# Substitutions in a minibinder against a Rhodobacterales NUDIX domain-containing protein

Target sequence: MSGFDGDVPERFTGAKVALLNGGRLISIQRDDRADIPWPAAWDLPGGGREGNETPEQCALRETQEELGLNIPEEALIWRRAFVSTTDPEAAGWFFVARISPDHVGRIRLGNEGQRWRQMEIAQFLRLSDAVPYLQQRLRVYLDDADDQDGRD

Starting binder sequence: MKPKFAKLPAKELHKQYLIFLKAVRESEDVEKLKKLAKIIFVNLFGIQKHAVEAGQDHYTKENMDFLALHPLVHAKIKKVEKENAKRAGLIN

Predicted complex (target, then binder):
Amino acid sequence: MSGFDGDVPERFTGAKVALLNGGRLISIQRDDRADIPWPAAWDLPGGGREGNETPEQCALRETQEELGLNIPEEALIWRRAFVSTTDPEAAGWFFVARISPDHVGRIRLGNEGQRWRQMEIAQFLRLSDAVPYLQQRLRVYLDDADDQDGRD
Amino acid sequence: MKPKFAKLPAKELHKQYLIFLKAVRESEDVEKLKKLAKIIFVNLFGIQKHAVEAGQDHYTKENMDFLALHPLVHAKIKKVEKENAKRAGLIN
């Protein structure tokens, strides 16, 4: 998966967040529409930048819009910039957040997406109909988390 | 339509990637771009399924390059639609 060799560009196109409840994550199935990328694929919360928001604000706003969850920035335990999937000169941000079973109980699917599911992280990684770059970015997190004590 | 590219060797998949990338970059025809998007979509889940079945280490650069065409072609469609609307005076 593409990362940046030098400084992360200030400009970013969007942010995604893996909301983790223990060994499970929250996935949203995308609308089955021919005019969007990845129709009907299992996705993670997130979307395009609006206004001058920060990457954190983008991820949290999208989480509220798509799932009705208001999670604090402190729940974001990991962040990484990747090359944007739509603009090779911009960043796409990927976050990981820890949430609780109470948060999961409060989920209300918003206007975008067909449905949501809580699934095992390993299950998401094995899906042949999940958004592929998100499977790769989540794997980067998992590899980094395994090396946490040995991190440079 | 069946996914033709799902099991191509990396070198052949890269050739298809370059052909589609060039077509997406050069086209200003929304209907042609929509047809390209459909062909890319038919193949992307087959490529993804193949990579997943082969394990994490078979998610190759060539697989990811081809899969990335899907968001790129949709971004190009939106760009061309916006340019067409500007020429027609429908937006600023």

The site on this NUDIX protein comprises a loop bearing Pro37, Trp38 and Pro39, a second loop with Thr85 and Thr86, and a largely helical stretch from Arg126 to Asp143. The binder meets it with helices 2 and 3 and their connecting loop. All structures and binding outcomes here are computed, not measured. Each step modifies the template, meaning the best design so far.

## 1. F41Y and L67H

Binder Phe41 (helix 2) rests on target Pro39, and Leu67 (helix 3) on target Pro132. The double variant is predicted to be a much weaker binder than the template. It cannot be placed reliably on the target, and neither substitution can be blamed individually.

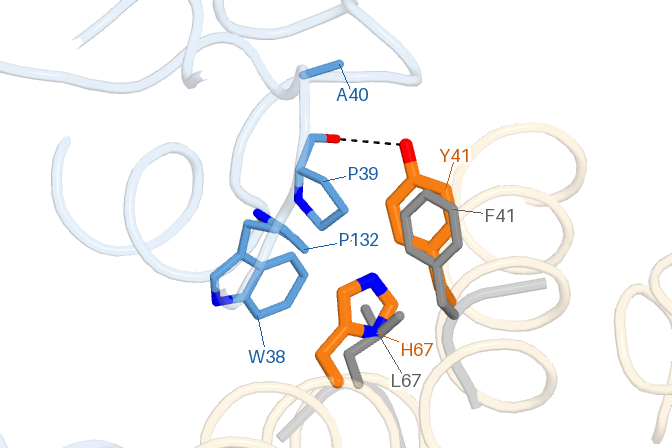
L67H and F41Y, with old side chains gray, new ones orange, and target Trp38, Pro39 and Pro132 blue. In every panel, a dashed line is a polar contact in that particular model; some don't hold up in repeat predictions, and the text doesn't count them.

## 2. Q48N

Binder Gln48 (helix 2) contacts target Ser128 and Pro132 and hydrogen-bonds to Gln135 and the Ala130 backbone. Introducing Q48N brings a decline in predicted binding. The pose becomes uncertain, perhaps because the shorter side chain cannot carry its amide to those partners.

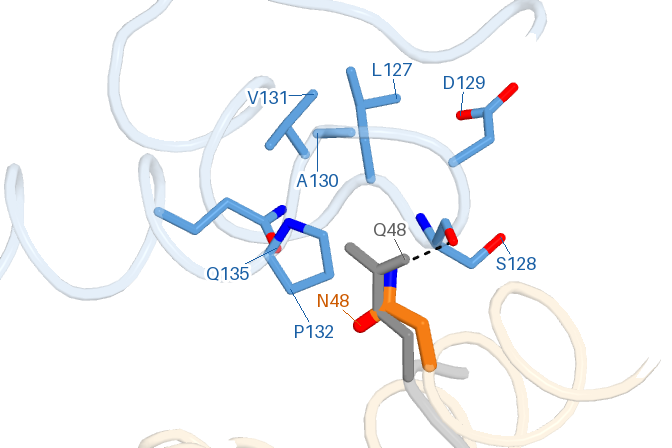
Q48N beside target Ser128, Ala130, Pro132 and Gln135.

## 3. L44A and L67M

Binder Leu44 (helix 2) lies against target Trp38, and Leu67 against target Pro132. Against the template, this variant wins on predicted affinity by a wide margin. Ala44 still touches Trp38, Met67 spans Trp38 and Pro132, and binder Phe41 also reaches Trp38. A smaller residue and a flexible one may together fit the indole better. Both substitutions enter the template.

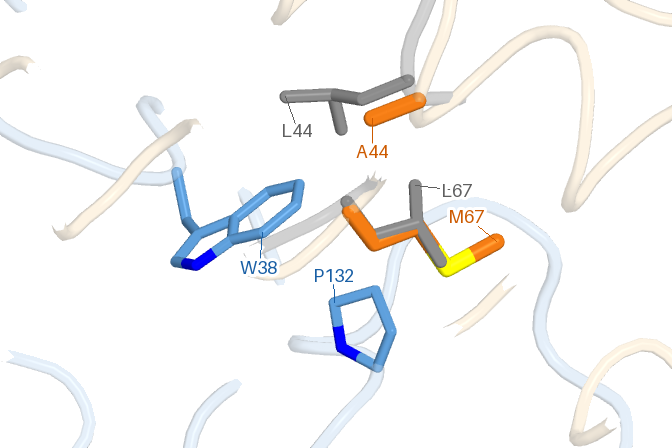
L67M and L44A beside target Trp38 and Pro132.

## 4. D57H and Y59R

In the binder loop, Asp57 grazes target Arg139, while Tyr59 contacts target Gln135, Gln136 and Arg139 and hydrogen-bonds to the Leu125 backbone. Following D57H and Y59R, the modelled complex shows severely impaired binding. No dependable pose emerges. Lost aromatic packing or repulsion from Arg139 could contribute.

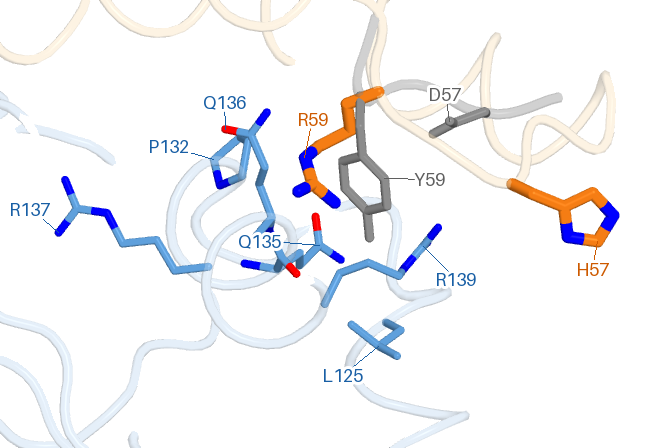
Y59R and D57H, laid onto the earlier pose, near target Leu125, Gln135, Gln136 and Arg139.

## 5. D57E

Binder Asp57 makes only marginal contact with target Arg139. Predicted affinity for the D57E variant rises sharply. The Glu57 backbone hydrogen-bonds to Arg139, and binder His58 now leans on that arginine. With charge unchanged, a better-seated loop is the likely reason. Glu57 is carried forward.

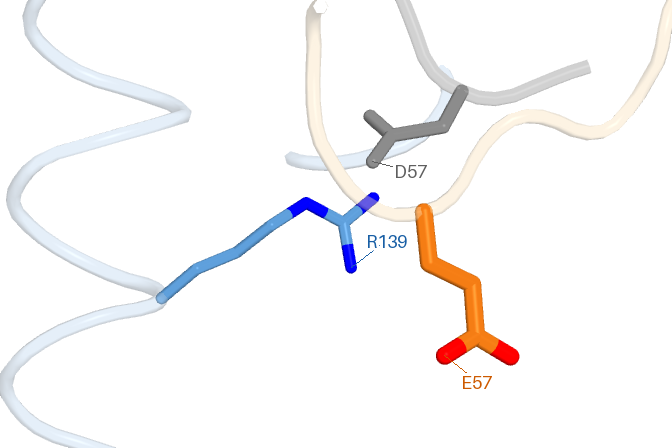
D57E beside target Arg139, with the old binder laid onto the new pose.

## 6. Q48V and H74L

Binder Gln48 hydrogen-bonds to target Ala130 and Gln135, and His74 (helix 3) covers target Asp35, Ile36 and Pro37. Together, Q48V and H74L are expected to impair binding greatly. The binder's placement is unresolved. Valine cannot form glutamine's side-chain hydrogen bonds, though either substitution may be responsible.

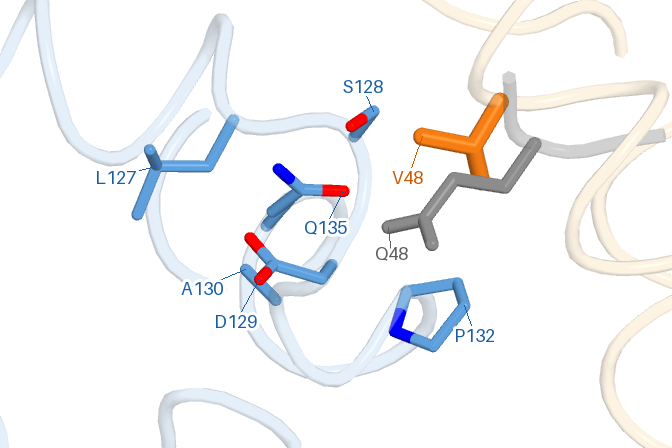
Q48V beside target Ser128, Ala130, Pro132 and Gln135.

## 7. H58R and P71D

Binder His58 contacts target Arg139, and Pro71 (helix 3) sits against target Trp38 and Thr85. This variant is a far weaker predicted binder than the template. It has no reliable pose, plausibly because burying a carboxylate beside Trp38 is costly.

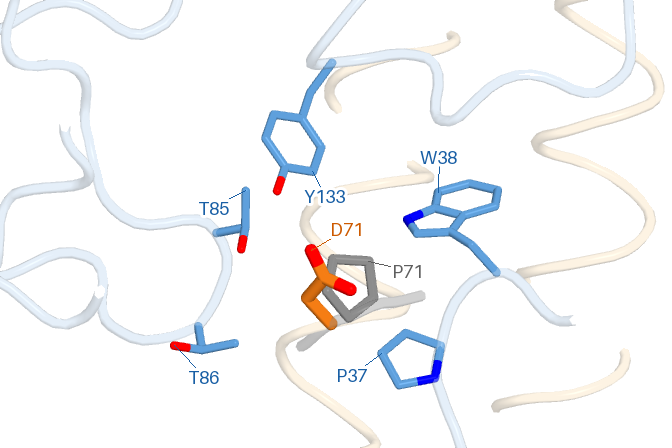
P71D, laid onto the earlier pose, near target Pro37, Trp38 and Thr85.

## 8. H74F

Binder His74 lies across target Asp35, Ile36 and Pro37. Introducing H74F lowers computed binding. Phe74 keeps those neighbours, while the distant bond from binder Glu57 to target Arg139 disappears. The local contacts do not explain the decline.

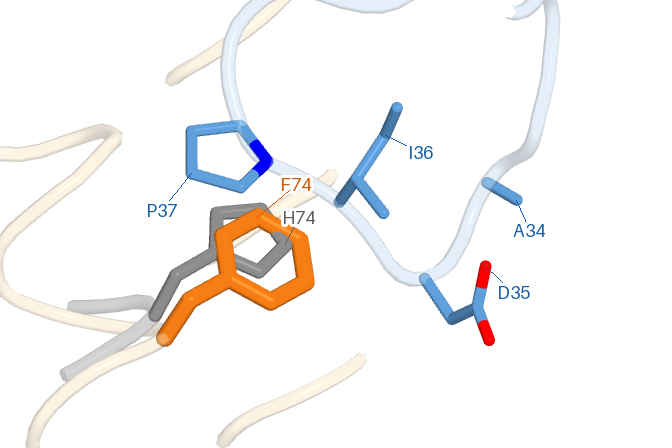
H74F beside target Asp35, Ile36 and Pro37.

## 9. K49D and A68T

Binder Lys49 (helix 2) touches target Ser128, and Ala68 (helix 3) brushes target Thr85. Against the template, the variant loses heavily on predicted affinity. Both contacts persist, but binder His58 loses target Arg139 and binder Tyr59 loses target Pro132. Aspartate, a poor helix former, may unsettle helix 2, although its effect is not isolated.

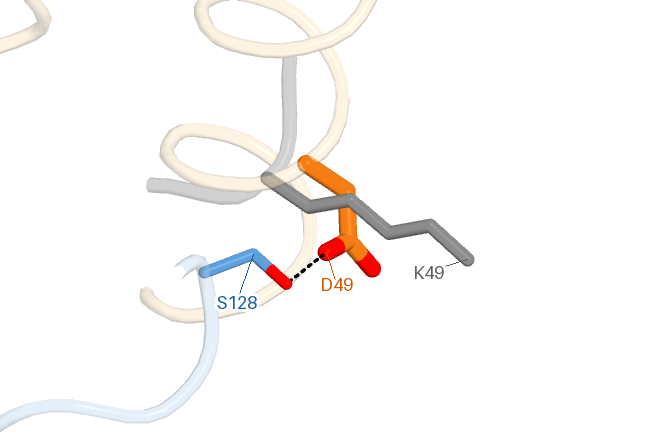
K49D beside target Ser128.

## 10. F41Y

Binder Phe41 contacts target Trp38 and Pro39. Following F41Y, the modelled complex shows essentially unchanged binding. Tyr41 keeps Pro39 but loses Trp38, and the template retains phenylalanine. This tolerance points toward L67H as the liability in step 1, although that template differs.

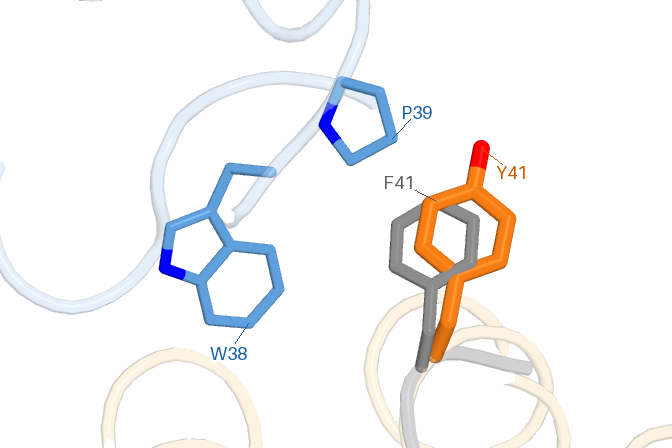
F41Y beside target Trp38 and Pro39.

## 11. E57Y and H74L

The binder's Glu57 backbone bonds to target Arg139, and His74 covers target Asp35 through Pro37. Predicted affinity for the double variant goes down. Tyr57 preserves the bond, but Leu74 loses Asp35, and binder Pro71 and Ala75 lose target Thr85 and Thr86. Helix 3 may therefore sit less well.

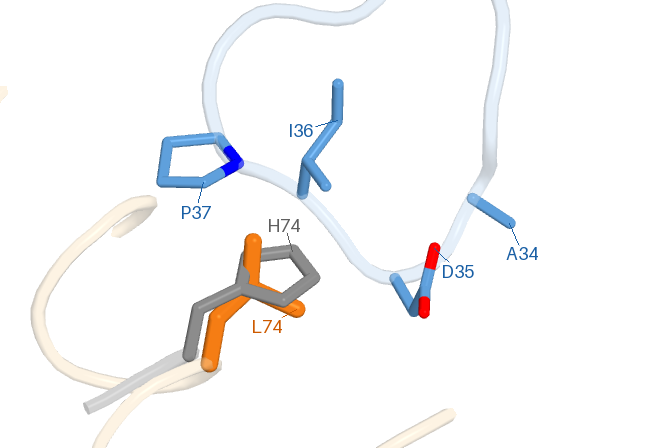
H74L beside target Asp35, Ile36 and Pro37.

## 12. P71T

Binder Pro71 nestles against target Trp38 and Thr85. P71T is expected to impair binding severely. No trustworthy pose results. Together with step 7, this suggests that the pocket suits a compact nonpolar ring better than a polar side chain.

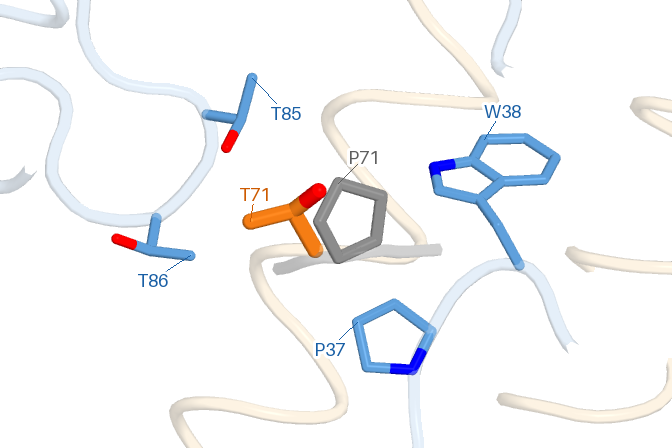
P71T, laid onto the earlier pose, near target Trp38, Thr85 and Thr86.

## 13. H58N and M64K

Binder His58 rests on target Arg139, and Met64 (helix 3) on target Tyr133 and Gln136. The variant is predicted to be a much weaker binder. Asn58 scarcely reaches Arg139, and Lys64 keeps Gln136 but loses Tyr133. A charged amine probably replaces methionine poorly against that ring, though both substitutions may contribute.

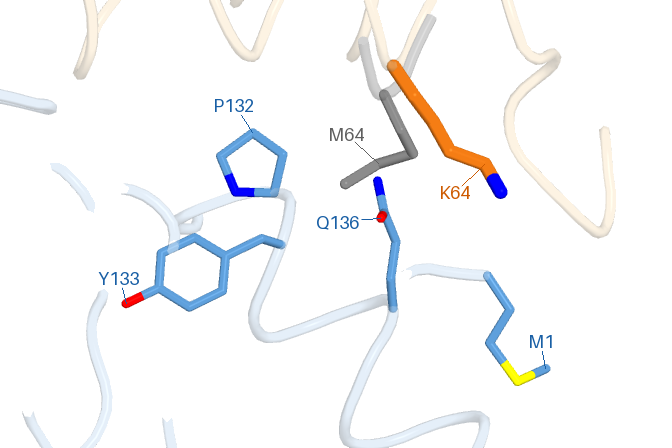
M64K beside target Pro132, Tyr133 and Gln136.

## 14. F45K and A68N

Binder Phe45 (helix 2) skims target Trp38, Ser128 and Asp129, and Ala68 skims target Thr85. Introducing F45K and A68N improves predicted binding. Lys45 makes no persistent contact, and Asn68 only brushes target Ser2, Thr85 and Tyr133. These contacts explain little, though polar residues may suit the interface rim. Both substitutions join the template.

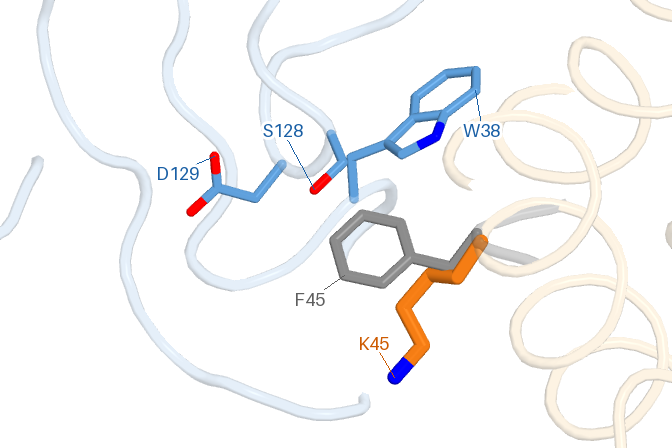
F45K near target Trp38, Ser128 and Asp129.

## 15. H58S and H74W

Binder His58 now contacts target Gln136 and Arg139 and hydrogen-bonds to Asp143. Binder His74 covers target Asp35 through Pro37 and bonds to the Ile36 backbone. Against the template, the variant roughly ties on predicted affinity. Ser58 makes only glancing contacts, and Trp74 keeps the packing without the hydrogen bond. Both may be tolerated, or their effects may cancel; neither is retained.

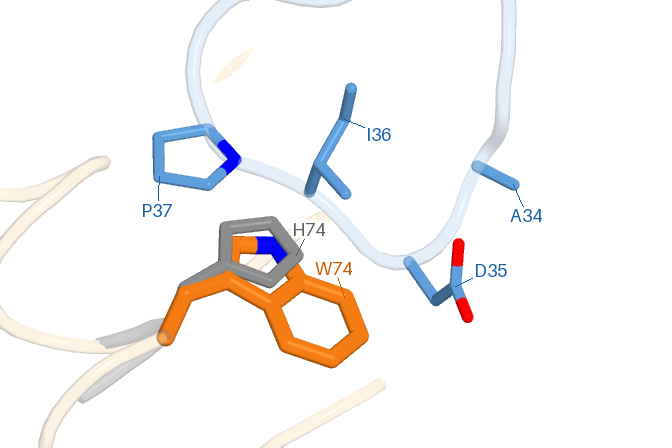
H74W beside target Asp35, Ile36 and Pro37.

## 16. E57R

Binder Glu57 engages target Arg139 through its own backbone. Following E57R, modelled binding is about the same. Arg57 keeps that bond and adds a salt bridge to target Asp143. Tolerance of charge reversal suggests that the backbone matters more than charge here. The template keeps Glu57.

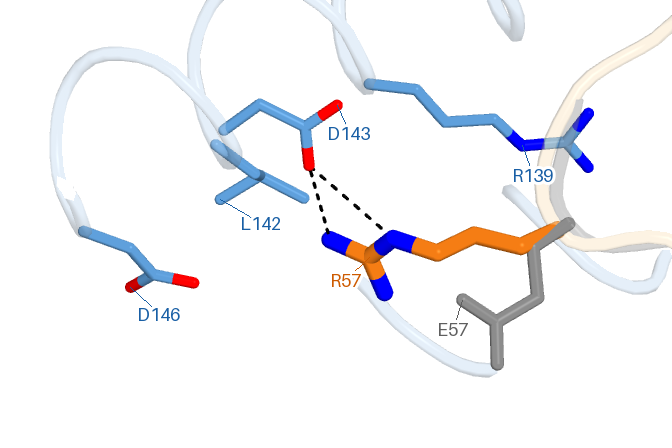
E57R beside target Arg139 and Asp143.

## 17. L36I and H58R

Binder Leu36 (helix 2) has no lasting target contact, whereas His58 meets target Gln136, Arg139 and Asp143. Predicted affinity for this variant stays about level. Binder Ile36 remains disengaged, while Arg58 contacts Arg139 and forms a salt bridge with Asp143, perhaps compensating for histidine's hydrogen bond. Neither is adopted, but the result makes P71D the likelier cause of the loss in step 7.

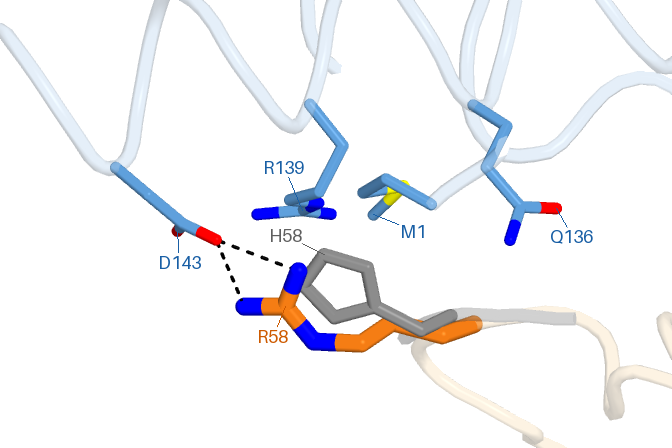
H58R beside target Gln136, Arg139 and Asp143.

## The final design and what the target favors

The best design is the template from step 14. It carries L44A, F45K, D57E, L67M and A68N and is predicted to bind far better than the start.

Final binder sequence: MKPKFAKLPAKELHKQYLIFLKAVRESEDVEKLKKLAKIIFVNAKGIQKHAVEAGQEHYTKENMDFMNLHPLVHAKIKKVEKENAKRAGLIN

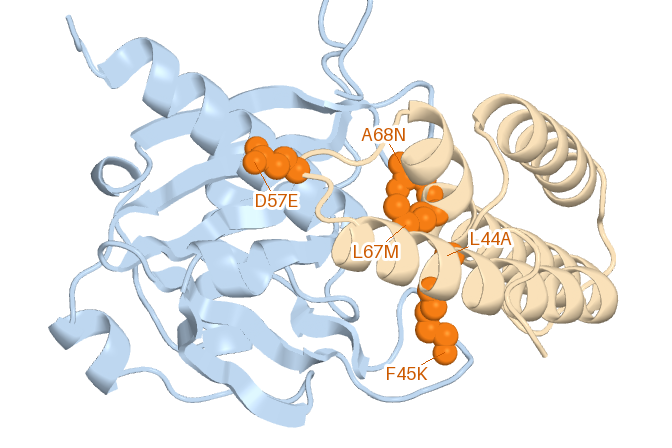
The final complex, with the target pale blue, the binder pale orange, and side chains that differ from the start as orange spheres.

The predictions favor a nonpolar centre around target Trp38, Pro132 and Tyr133. On the binder, this means an aromatic ring at position 41, methionine at 64, proline at 71, and methionine at 67 paired with alanine at 44.

Around that centre, they favor binder Gln48, long enough to hydrogen-bond to target Ala130 and Gln135, and Tyr59 against the target helix, although position 59 is never varied alone. Glutamate or arginine at binder position 57 supports the backbone bond to target Arg139, and position 58 appears fairly permissive. At binder position 74, histidine is preferred to phenylalanine against target Asp35 through Pro37, with tryptophan tolerated alongside Ser58. The peripheral positions 45 and 68 do better as a polar pair.

The predictions disfavor a shorter side chain at binder position 48, aspartate at 57 and polar replacements for Pro71. On the weaker evidence of paired substitutions, they also disfavor binder Asp49, Arg59, Lys64, His67 and Leu74.